Fitting a helical minibinder to a pyridoxamine 5'-phosphate oxidase domain protein

An exposed hydrophobic surface poses a double problem: a binder must match the shape of its nonpolar side chains while accommodating the charges around them. Here the surface, largely helical and bordered by glutamate and arginine, belonged to a pyridoxamine 5'-phosphate oxidase N-terminal domain-containing protein from Katanobacteria.

Target sequence: MSNPIPQEIQEFIKEGFVMTLAVADKNPWVNTIYYGCDDELILYVVTGPETRHGKVLKINNNVAFNIFDSHQKITDNKIGIQGTGVCEPVTNVLELAKGLMLWHKANPGVETQITAENIKLFSKRRIYKITPNYLKLFNKERFGGDGYLIWDGTQI

Starting binder, 67 residues: MDDELTEELFELAQEVIKENEGLSEEQERFLYMVFLFAKEVIKDLEEYDEDELKKIFYEVAEMLLNS

All structures and outcomes were computed, and no experiment supports these predictions of interface quality. Residues numbered 90 or above belong to the target, and the rest to the binder unless stated otherwise.

Initially, the binder's second helix laid Phe30 against Leu100, Met101 and His104, and Phe37 against Leu96, Leu100 and their neighbours, while Glu40 and Asp44 formed salt bridges with Arg126. Its third helix contributed Ile56, Val60 and Met63. Each step altered the incumbent, the best design so far, and substitutions were kept only when the variant came out ahead.

1. Leu36 to Ile, Glu40 to Thr, Val41 to Tyr and Val60 to Ile came out behind in the prediction. No reliable binding arrangement emerged. Threonine could not preserve the salt bridge to Arg126, and tyrosine may have been too bulky beside Thr91.

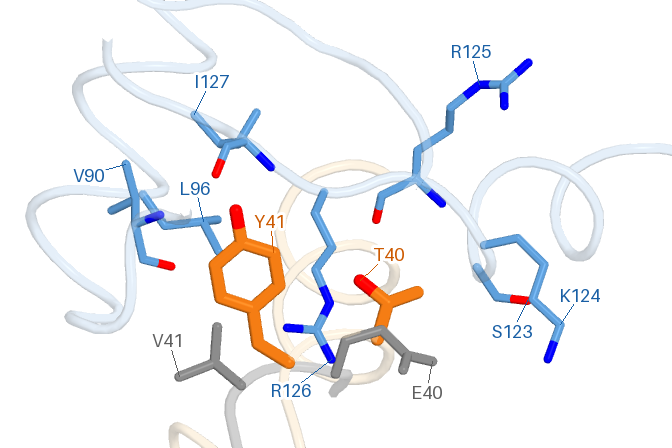
Val41 to Tyr and Glu40 to Thr, overlaid on the earlier pose near target Arg125 and Arg126, with old side chains gray, new ones orange and target residues blue. Dashes in these pictures mark polar contacts in a single prediction; the text follows the consensus of the predictions, so the two can differ.

2. With Phe30 to His, Phe37 to Gln, Val41 to His and Leu53 to Met, the modelled interface deteriorated. The binder could not be placed with confidence, plausibly because both phenylalanines covering Leu100 had given way to polar groups, which are costly to bury.

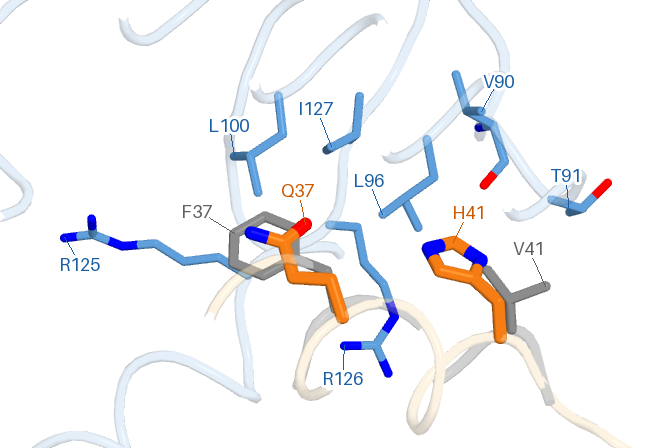
Phe37 to Gln and Val41 to His, near target Thr91, Leu96 and Leu100.

3. Phe30 to Ile, Tyr32 to Phe, Val34 to Ile and Leu45 to Asn came out far ahead in the prediction, giving a new incumbent. Ile30 left Leu100 and Met101 to lie against His104 and Glu111, while Ile34 kept Ala97 and reached Leu100. Position 32 made no lasting contact, and Asn45, in a loop, only grazed Thr91. Repacking around Leu100 probably helped, although no substitution was tested alone.

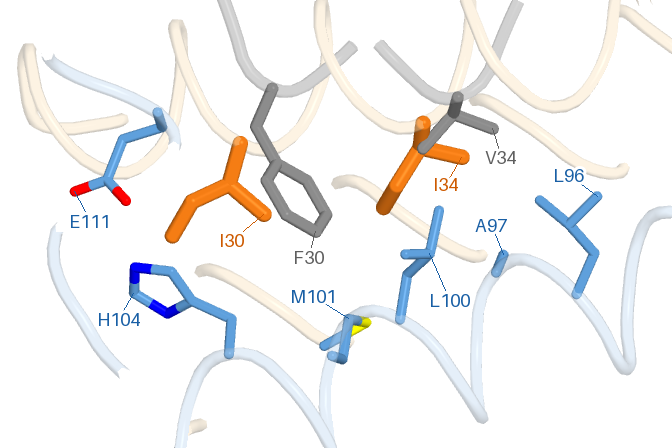
Phe30 to Ile and Val34 to Ile, with target Ala97, Leu100, His104 and Glu111.

4. Met1 to Ile, Arg29 to Trp, Ile30 to Leu and Ile34 to Trp worsened the modelled interface. Trp29 spread over a patch including Trp103 and His104, and Trp34 hydrogen-bonded to the Val93 backbone. However, Met33 and Leu36 lost Ile114, and Phe37 lost target Val46, suggesting that the large rings disturbed neighbouring packing.

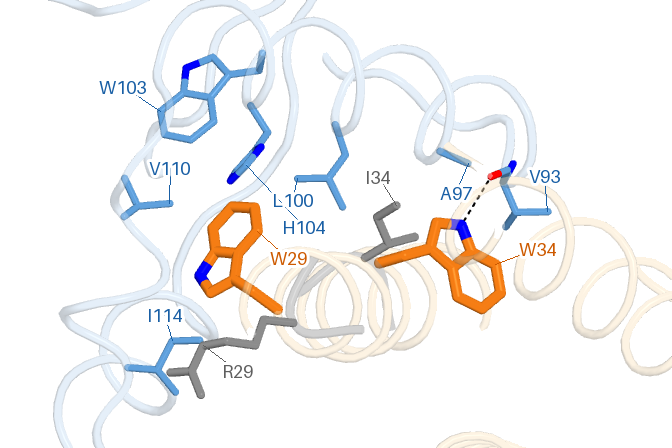
Arg29 to Trp and Ile34 to Trp, with target Val93, Trp103 and His104.

5. The variant carrying Leu36 to His, Phe37 to Leu and Asp44 to Glu fell behind in the prediction. His36 traded packing on Ile114 for Phe122 and a hydrogen bond to the Ile119 backbone. Leu37 gave up target Val46, Phe122 and Arg126, while Glu44 preserved the salt bridge. These mixed changes identified no single cause.

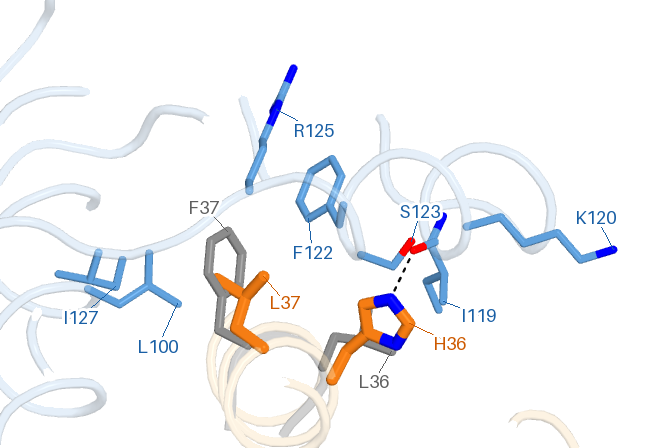
Phe37 to Leu and Leu36 to His, beside target Leu100, Ile119 and Phe122.

6. After Glu26 to Ser, Arg29 to Phe, Ala38 to Ser and Leu64 to Ile, the modelled interface deteriorated. Ser26 replaced a repulsive approach to Glu111 with a hydrogen bond. Yet as Phe29 reached Ile114, Met33 and Leu36 lost it, as in step 4, so a ring here may have displaced its neighbours.

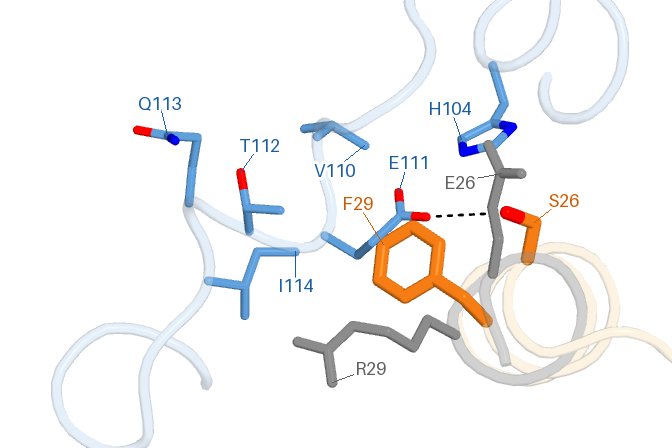
Arg29 to Phe and Glu26 to Ser, near target His104, Glu111 and Ile114.

7. Phe37 to Leu with Ala38 to Ser improved the modelled interface, and both were kept. Leu37 retained much of the ring's packing, this time including Phe122. Ser38 met Val93, which alanine had only brushed, and Met33 gained Leu100. Each substitution had appeared in a losing variant, so their value apparently depended on context.

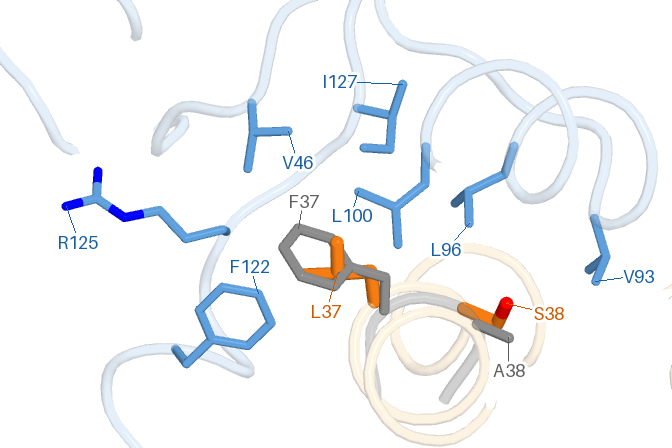
Phe37 to Leu and Ala38 to Ser, with target Val93, Leu96, Leu100 and Phe122.

8. Arg29 to Val, Leu36 to His, Phe57 to Ser and Glu59 to Asp came out ahead in the prediction and were carried forward. Val29 added Ile114, His36 extended from Ile119 to Lys120 and Phe122, and Met33 gained Ile119. These second-helix gains presumably outweighed the third helix's reduced contact with Val93 and Leu94.

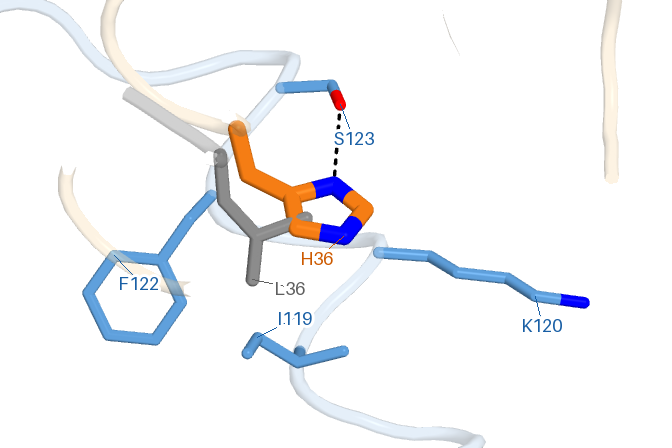
Leu36 to His, beside target Ile119, Lys120, Phe122 and Ser123.

9. Ile34 to Asp, Leu37 to Met, Glu40 to Tyr and Ile56 to Met left the design far behind in the prediction. Its placement became uncertain. The likeliest liability was Asp34, which put a charge where isoleucine had covered the nonpolar Ala97 and Leu100.

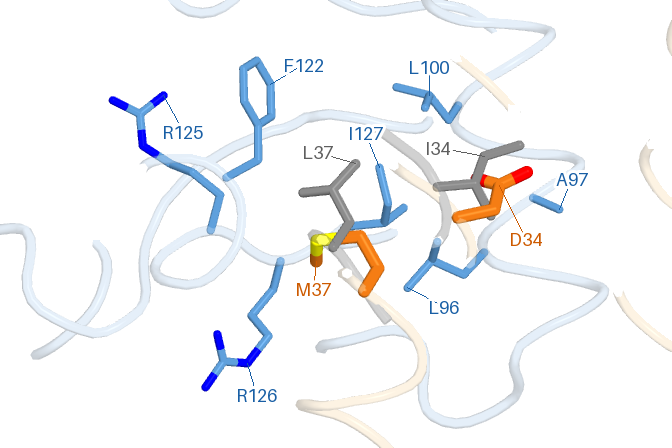
Leu37 to Met and Ile34 to Asp, overlaid on the earlier pose near target Leu96, Ala97 and Leu100.

10. With Glu26 to Ser and Tyr48 to Arg, the modelled interface deteriorated. Ser26 lacked glutamate's hydrogen bond to His104. In the loop, Tyr48 had rested on Val93 and hydrogen-bonded to its backbone, whereas arginine found no stable partner. Relieving repulsion at Glu111 apparently did not repay these losses.

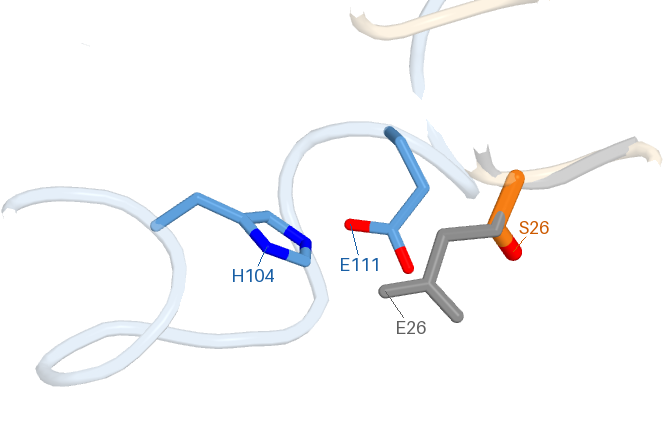
Glu26 to Ser, with target His104 and Glu111.

11. Glu28 to Gln, Asp44 to Glu and Asp59 to Glu moved ahead in the prediction, and this variant became the incumbent. Gln28 stayed clear of the target, but Glu44 recovered the Arg126 salt bridge that aspartate had by now lost, and Glu59 restored packing on Leu94. An extra methylene probably gave each acid the necessary reach. Every substitution rejected in step 5 had now been accepted in other company.

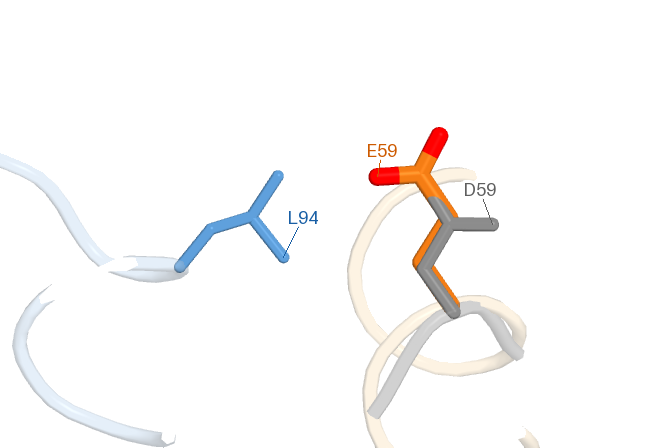
Asp59 to Glu, beside target Leu94.

12. Glu26 to Ser, Glu40 to Gly and Glu50 to Leu made the modelled interface much worse. Although the Gly40 backbone bonded to Arg126, hydrogen bonds vanished between position 26 and His104, His36 and Ser123, and Tyr48 and Val93. Glycine may also have loosened the second helix. Position 50 remained outside the interface.

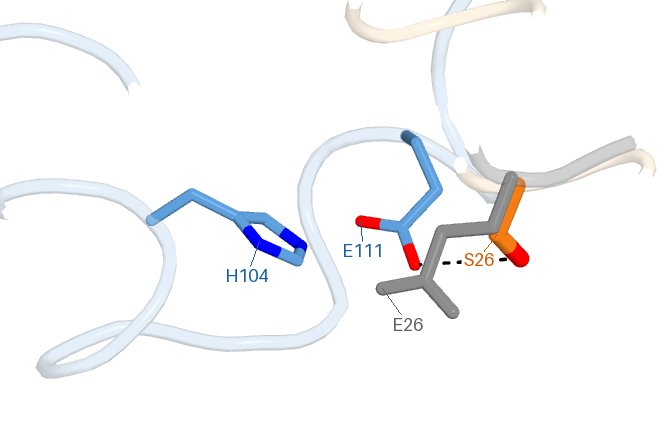
Glu26 to Ser, near target His104 and Glu111.

13. The combination of Ile30 to Leu, Ile34 to Trp, His36 to Ile and Ser67 to Leu came out far behind in the prediction. Trp34 again bonded to the Val93 backbone, but Ile36 lost Lys120 and the hydrogen bond to Ser123, and Met33 lost Ile119. Added hydrophobic bulk seemed a poor exchange for the existing fit.

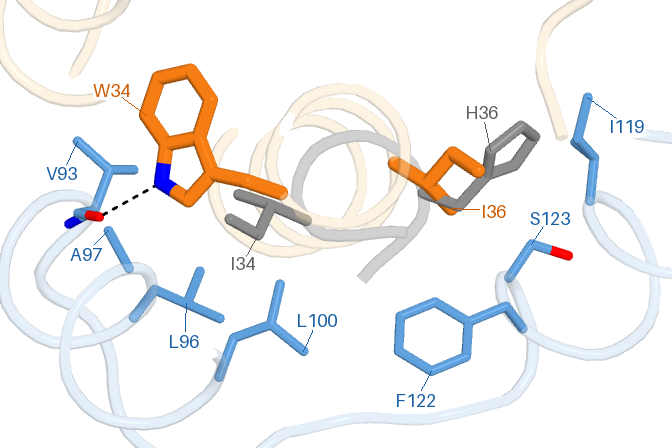
His36 to Ile and Ile34 to Trp, with target Val93, Ala97, Ile119 and Ser123.

14. Following Glu40 to Leu and Glu59 to Tyr, the modelled interface deteriorated sharply. Leu40 lay against Ser123 and Arg126, and Tyr59 kept Leu94, but the distant Glu26 left His104. Removing an acid near Arg126 may have mattered, though the local contacts did not explain so large a decline.

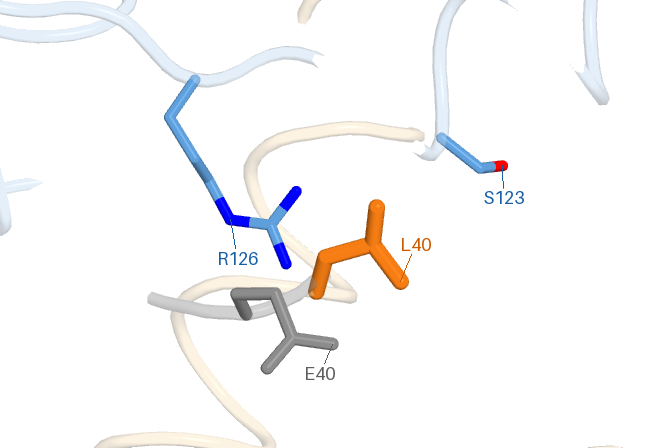
Glu40 to Leu, beside target Ser123 and Arg126.

15. Lys39 to Thr, Ile42 to Leu, Glu59 to Thr and Leu64 to Ile fell far behind in the prediction. Thr39 lost Ser123 and Glu26 again left His104, although the other new residues touched Val93, Leu94 and Met101. Beta-branched side chains such as threonine suit helices poorly, which may have contributed.

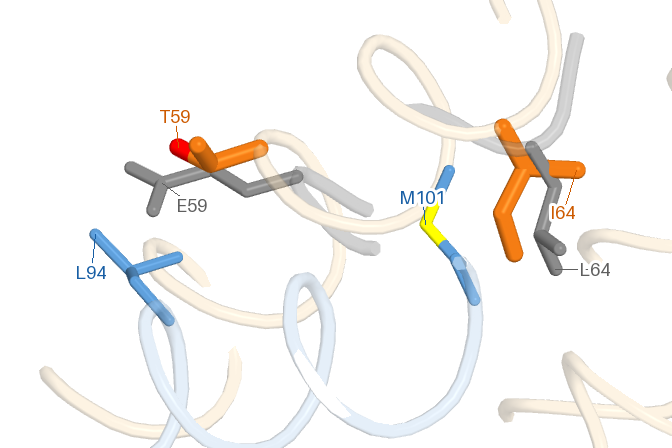
Leu64 to Ile and Glu59 to Thr, with target Leu94 and Met101.

16. With Glu26 to Ser, Val29 to Phe, Leu37 to Ala and Tyr48 to Arg, the modelled interface deteriorated greatly. No dependable pose remained. Alanine was probably too small to replace leucine among Leu96, Leu100, Phe122 and Ile127, and the hydrogen-bonding groups of Glu26 and Tyr48 had been replaced as well.

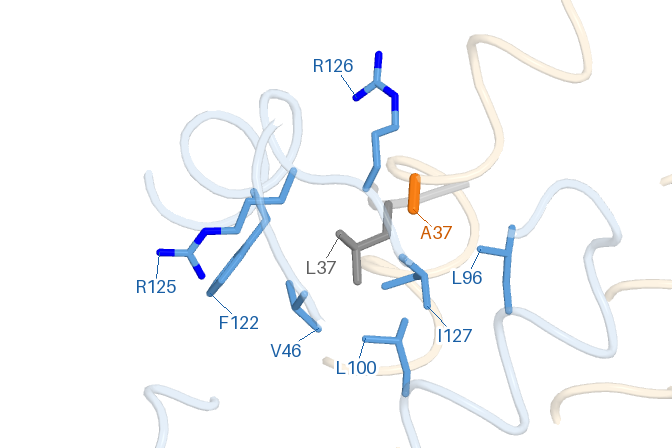
Leu37 to Ala, among target Leu96, Leu100, Phe122 and Ile127.

17. Glu26 to Tyr, Lys39 to Tyr, Val41 to Trp and Tyr48 to His came out far behind in the prediction. The complex was too uncertain for new contacts to be read. Large rings may have crowded the rim, where the former residues had met His104, Ser123, Thr91 and Asn92.

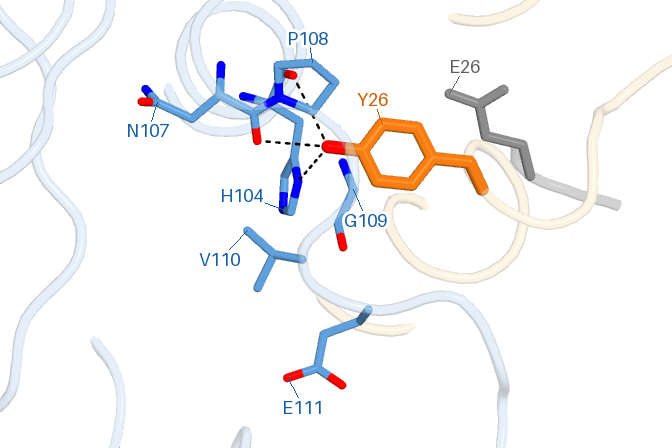
Glu26 to Tyr, near target His104, Gly109 and Glu111.

The best design was the incumbent from step 11, which accumulated the changes of steps 3, 7, 8 and 11. It finished far ahead of the start in the prediction, with a confidently modelled interface.

Final sequence: MDDELTEELFELAQEVIKENEGLSEEQQVILFMIFHLSKEVIKENEEYDEDELKKISYEVAEMLLNS

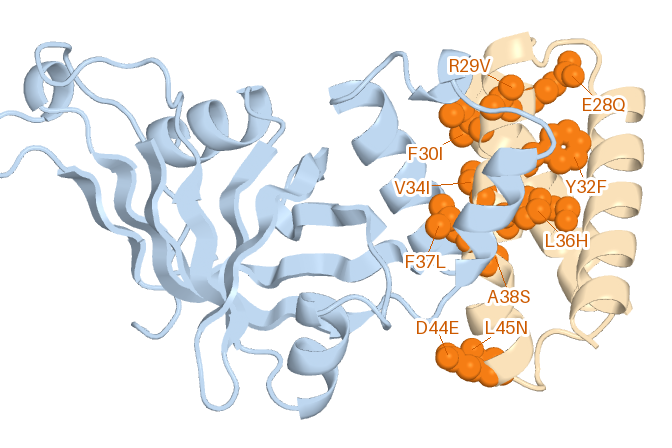
The final complex, with the target pale blue, the binder pale orange and side chains differing from the start as orange spheres.

For this target, the predictions favored a core of medium-sized nonpolar side chains, Met33, Ile34 and Leu37, around Leu100, flanked by Val29 at Ile114, Ile30 at His104 and a small Ser38 at Val93. Ile56, Val60, Met63 and Leu64 covered the target helix from Val93 to Met101. At the rim, they favored polar groups with sufficient reach: Glu26 to His104, His36 to Ser123, Glu44 to Arg126 and Tyr48 to the Val93 backbone, with glutamate also retained at 40 and 59. They disfavored combinations that put large rings at 29, 34 or 41, introduced polarity or a cavity into the core, or removed rim hydrogen bonds. Because substitutions always came in groups, each preference remained an inference about a residue in its surroundings.